The target is the type I restriction modification enzyme protein S from Mycoplasma haematolamae.

Target sequence: MSKLVELGTILEIHRGKMPLNFSSEPKAGYFPYLDVEWMRTGRIRRYCDSLKGVVCDVGDILIVDRGSVGLVGKAIQGVIGSTLVRLSSEHLIRDFLYYFLLDKEHLLKSKGKSAMIPQIDWNFLKSLQIPLPSLDEQQKLVEPLVLLDAEGGASSAFKNSADFIKKQSSRKLLKAS

Starting binder sequence: MSEEEIKEDIKKDLAKIFIFFAEKGLDSDDFQKIAKIFVKLIKKGNIKEAKKLAKKYVKEIDK

The structures and effects on binding described here are all computed predictions, and none has been measured.

Assuming the starting binder acquires Ala15Ser, Lys16His, Ser28Pro and Lys36Asn, its complex with the target is predicted to be more stable. In the binder's first helix, Ser15 rests against target Tyr99 and Asp103, which alanine only grazes, and His16 forms a hydrogen bond to Asp103 that lysine does not. In the second helix, Pro28 gives up the serine's hydrogen bond to target Glu137 but lays its ring against Lys140 as well as Leu141. Position 36 has no lasting contact either way. A closer fit may explain the gain, though no single substitution can be credited. This design becomes the template.

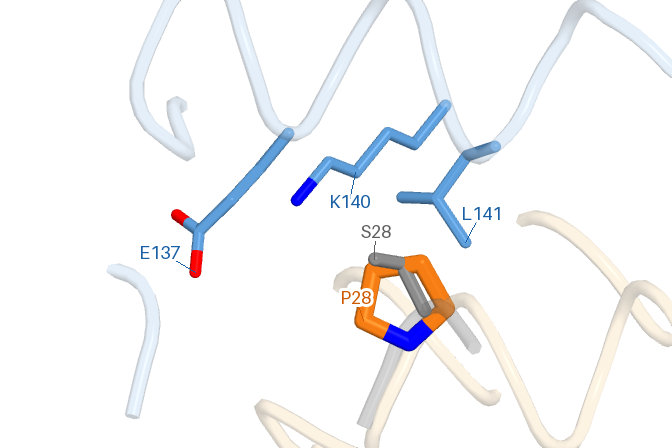
Ser28Pro beside target Glu137, Lys140 and Leu141, with the old side chain in gray, the new one in orange and the target's residues in blue. The close-ups each come from a single predicted structure, whose polar contacts are dashed; the description keeps to bonds found in a majority of the models.

The predicted change in binding for Lys12Arg is essentially none. In the first helix, arginine keeps the lysine's contact with target Leu102 but loses its salt bridge to Glu105, which suggests that this charge pair contributes little. The template keeps Lys12.

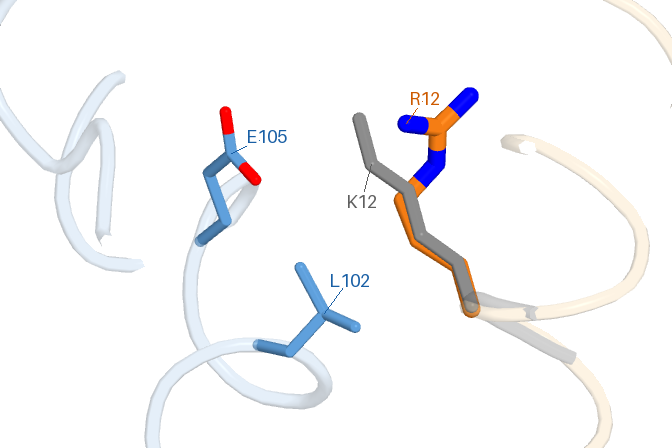
Lys12Arg with target Leu102 and Glu105.

Ala22Ile in the binder is predicted to weaken binding greatly. Ala22, late in the first helix, sits against target Phe96 and Pro131 while its backbone hydrogen bonds to Ser2. Isoleucine keeps the nonpolar contacts and reaches Leu141, but the backbone bond disappears. Binder Glu23 also leaves target Pro131 and pairs with Lys104, and binder Pro28 leaves target Lys140. The branched side chain is probably too bulky for this spot and displaces its neighbors. Ala22 stays.

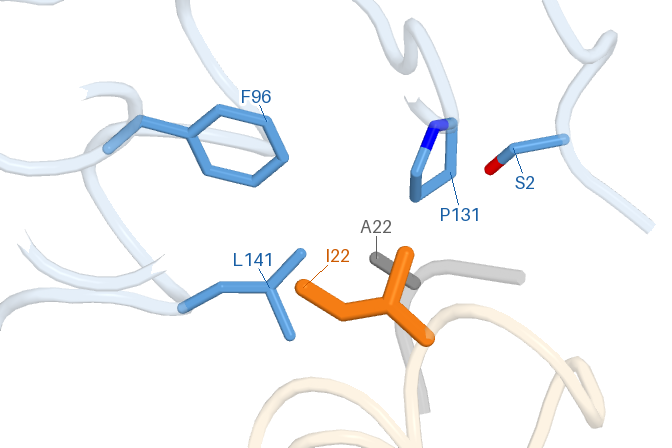
Ala22Ile with target Ser2, Phe96, Pro131 and Leu141.

If the binder takes on Phe21Met, the complex is expected to be less stable. Phe21, in the first helix, only brushes target Leu141, and methionine makes no persistent contact. So small a difference hardly explains the result, although the ring might help support the binder's own fold. The template is unchanged.

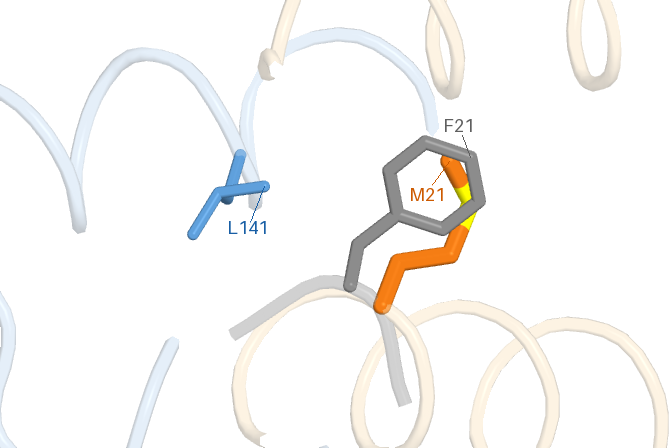
Phe21Met near target Leu141.

For Leu14Gln, Phe18Arg, Pro28Gly and Ile42Leu together, the computed change in binding is a large decrease. The variant cannot be placed on the target with confidence, so its contacts are unknown. In the template, binder Leu14 lies on target Leu145, and binder Phe18 lies among target Phe96, Tyr99, Leu141, Val142 and Leu145. Putting polar and charged groups on this greasy surface is a plausible cause. However, glycine also removes the proline ring from target Lys140 and Leu141, and the substitution at binder 42 alters a marginal contact with Leu148, so the blame cannot be assigned. None is carried forward.

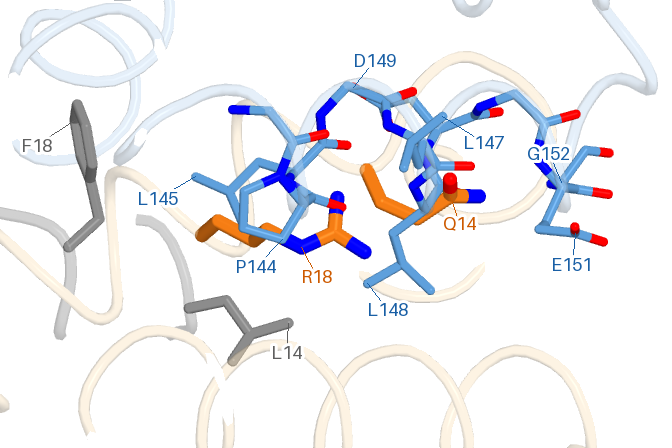
Phe18Arg and Leu14Gln, with the variant laid onto the template's pose and target residues Glu143 through Gly152 drawn.

Glu23Tyr in the binder strengthens predicted binding. Near the end of the first helix, glutamate touches only target Pro131. Tyrosine lies against both Leu4 and Pro131, hydrogen bonds to Lys104 and the backbone of Gln129, and makes a backbone-to-backbone bond with Ser2. Elsewhere, binder Lys11 trades its hydrogen bond with target Tyr98 for one with the Leu148 backbone, and binder Lys11 and Lys12 both leave Leu102. An uncharged residue may suit this partly nonpolar patch better than an acid does. The design with Tyr23 is the new template.

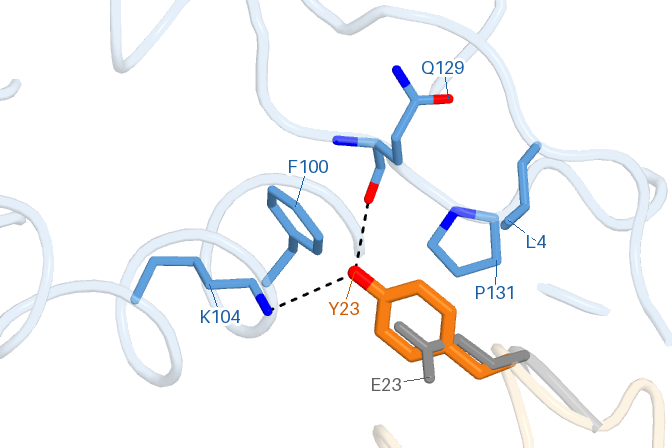
Glu23Tyr with target Leu4, Phe100, Lys104, Gln129 and Pro131.

With Phe18Met in the binder, the modelled complex is much more stable. In the middle of the first helix, methionine touches the same target residues as phenylalanine: Phe96, Tyr99, Leu141, Val142 and Leu145. Binder Lys11 returns from the target's Leu148 backbone to Tyr98, binder Lys11 and Lys12 regain Leu102, and binder Ile19 leaves Asp103. These shifts do not obviously account for so large a gain. A slimmer, flexible, still hydrophobic side chain may fit the pocket better than a rigid ring and let the helix settle. Met18 joins the template.

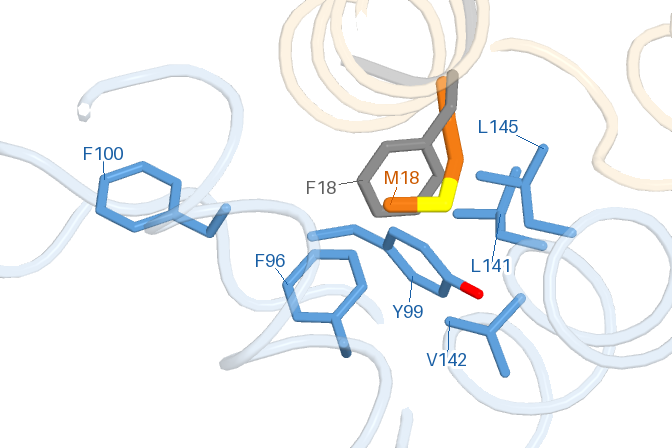
Phe18Met among target Phe96, Tyr99, Phe100, Leu141, Val142 and Leu145.

Tyr23Val brings no appreciable change in predicted binding. Valine keeps the backbone bond to target Ser2 and the contact with Pro131, while giving up Leu4 and the hydrogen bond to the Gln129 backbone. The tyrosine's longer reach therefore seems dispensable, and its earlier benefit may have come from removing the glutamate or securing the backbone bond. The template retains Tyr23.

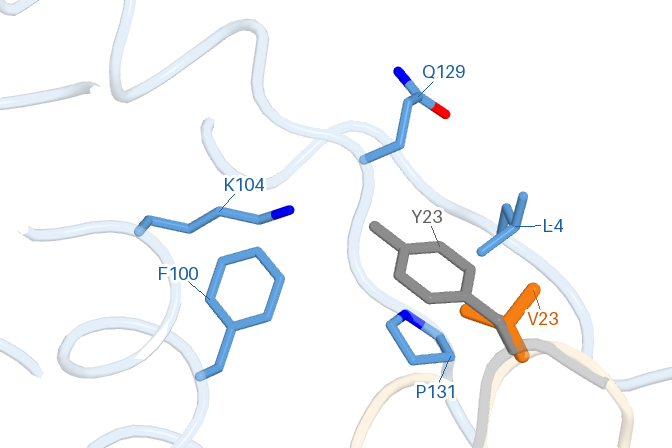
Tyr23Val with target Leu4, Phe100, Lys104, Gln129 and Pro131.

Lys12Arg, now made in the Met18 template, is expected to leave binding as it is. This time lysine touches only target Leu102, and arginine adds the salt bridge to Glu105. Neither losing nor gaining that bridge makes a clear difference, perhaps because water competes for the charges. Lys12 remains.

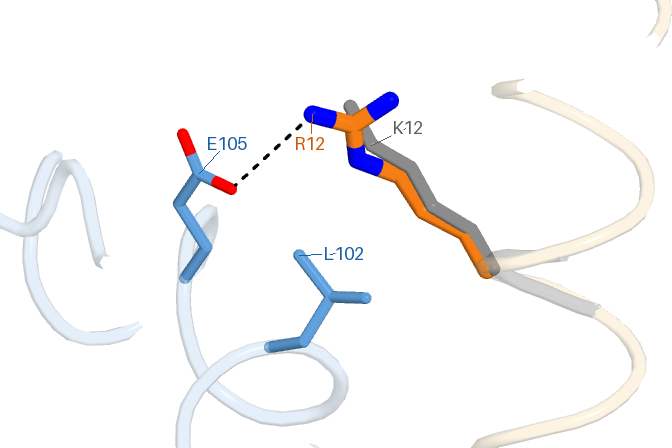
Lys12Arg in the Met18 template, with target Leu102 and Glu105.

Should the binder acquire Lys12His, Ile19Asn, Tyr23Ala and Gln32Ala, the complex is predicted to be about as stable as before. His12 stays on target Leu102 and hydrogen bonds to Glu105. Asn19 loses the isoleucine's contact with target Phe96, keeps Phe100 and hydrogen bonds to Asp103, which binder Ser15 now touches too. Ala23, like valine, holds only target Ser2 and Pro131. In the second helix, Ala32 drops the glutamine's hydrogen bonds to target Glu143 and the Lys140 backbone, and scarcely reaches Pro144. These positions may all be tolerant, or gains may offset losses. The template stays the same.

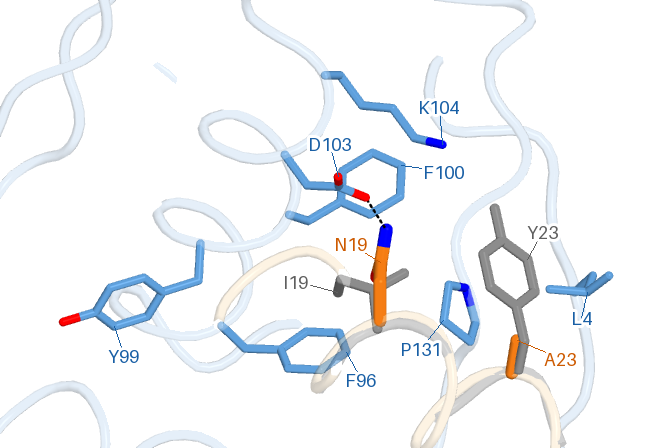
Tyr23Ala and Ile19Asn with target Leu4, Phe96, Tyr99, Phe100, Asp103, Lys104 and Pro131.

The expected effect of Ile10Ala on binding is a decrease. Ile10, in the first helix, has no lasting target contact, and alanine merely skims Leu148. The larger changes are distant: binder Lys24 loses its backbone bond to target Met1 and binder Phe31 leaves target Leu145, although binder Tyr23 gains a hydrogen bond to Lys104. Isoleucine may brace the binder's helices from within, so that trimming it disturbs the binding face. Ile10 is kept.

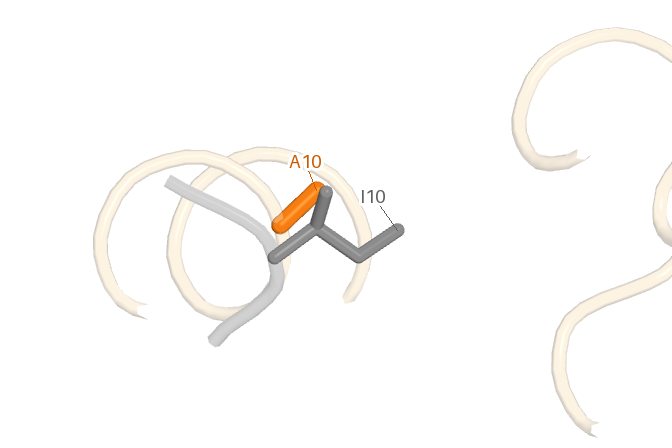
Ile10Ala, with no target residue close enough to be drawn.

Lys43Arg in the binder leaves computed binding about where it is. At the far end of the second helix, both side chains lie against target Glu151 and form a salt bridge with it, as expected of long, positively charged residues. The template keeps lysine.

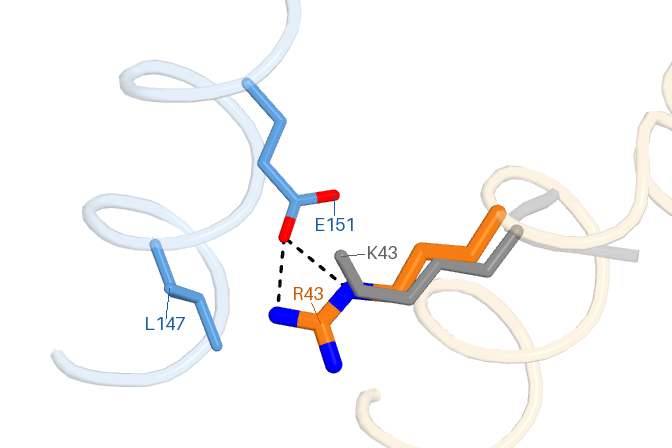
Lys43Arg with target Leu147 and Glu151.

Given Lys43His instead, the modelled complex is again roughly as stable as the template's. Histidine, shorter and mostly neutral, loses the salt bridge to target Glu151 and makes no steady contact in its place. This peripheral pairing appears to be optional. The substitution is not adopted.

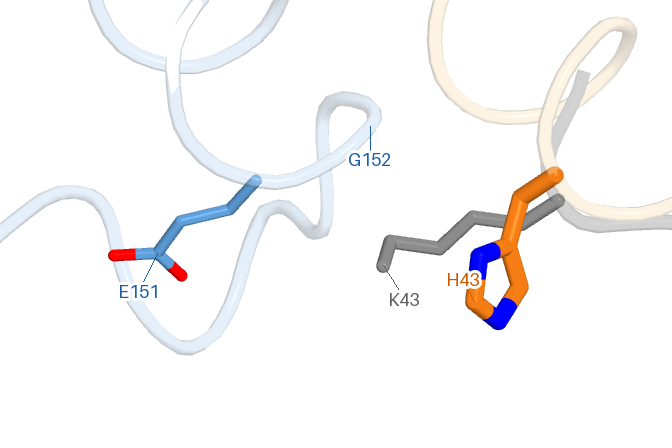
Lys43His with target Glu151 and Gly152.

For Gln32Asn, the predicted binding change is negligible. The shorter amide still rests on target Pro144 but no longer hydrogen bonds to Glu143 or the Lys140 backbone. Like the design containing Ala32, this suggests that those bonds add little. Gln32 stays in the template.

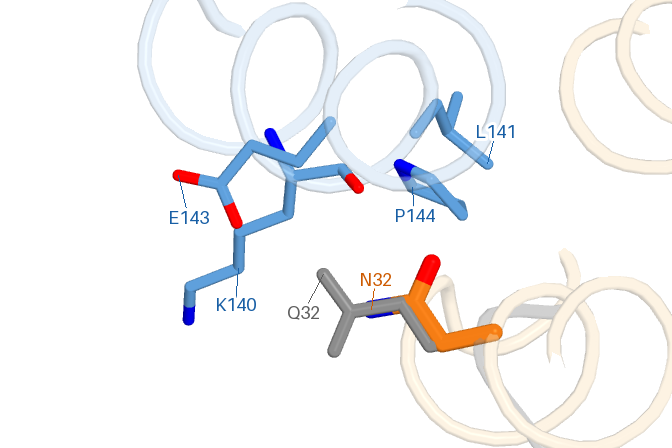
Gln32Asn with target Lys140, Leu141, Glu143 and Pro144.

Ile42Phe in the binder is predicted to neither strengthen nor weaken binding appreciably. Late in the second helix, the ring settles against target Leu148, which isoleucine hardly reaches. Binder Ile19 also gains contact with target Pro131, while binder Lys43 loses its salt bridge to Glu151. Extra hydrophobic bulk at this edge seems to bring no net benefit, and Ile42 is retained.

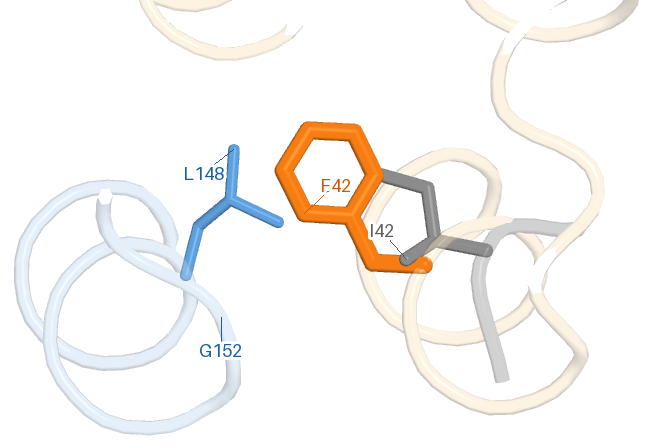
Ile42Phe with target Leu148 and Gly152.

Assuming the binder acquires Lys24Gln, the complex is expected to be about as stable as before. At the end of the first helix, glutamine loses the lysine's packing against target Met1 but preserves the backbone-to-backbone hydrogen bond, which needs no particular side chain. The template is unchanged.

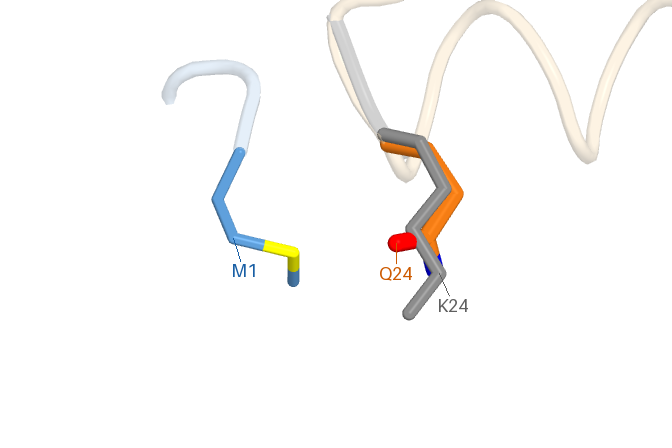
Lys24Gln with target Met1.

The best design overall is the template carrying Ala15Ser, Lys16His, Phe18Met, Glu23Tyr, Ser28Pro and Lys36Asn. Its interface is modelled with confidence, and it is predicted to bind far better than the starting binder.

Final binder sequence: MSEEEIKEDIKKDLSHIMIFFAYKGLDPDDFQKIANIFVKLIKKGNIKEAKKLAKKYVKEIDK

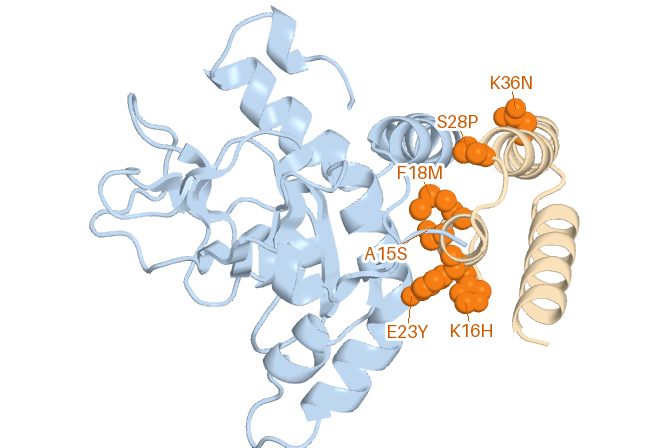
The whole final complex, with the target in pale blue, the binder in pale orange and the side chains that differ from the start as orange spheres.

Against this target, the predictions favor a close nonpolar fit on the surface formed by its Phe96, Tyr99, Leu141, Val142 and Leu145. Binder position 18 occupies the center, where flexible methionine does much better than phenylalanine, and binder Leu14 and Phe31 flank it on target Leu145. Binder position 22 is best kept small, as alanine, beside target Phe96 and Pro131, with the backbone of binder residues 22 to 24 bonded to the target's Met1 and Ser2. At binder 23, tyrosine is preferred to glutamate, and valine serves about as well. Binder Ser15, His16 and Pro28 are supported only as part of a group. Binder Lys11 links target Tyr98 and Asp149 in the best design, but is never varied.

The predictions are largely indifferent to the salt bridges and side-chain hydrogen bonds of binder positions 12, 32 and 43, and to the substitutions tried at 24 and 42. They argue against branched bulk at 22, against trimming Ile10 or replacing Phe21 with methionine even though both have little or no target contact, and, less certainly, against polar or charged side chains at 14 and 18.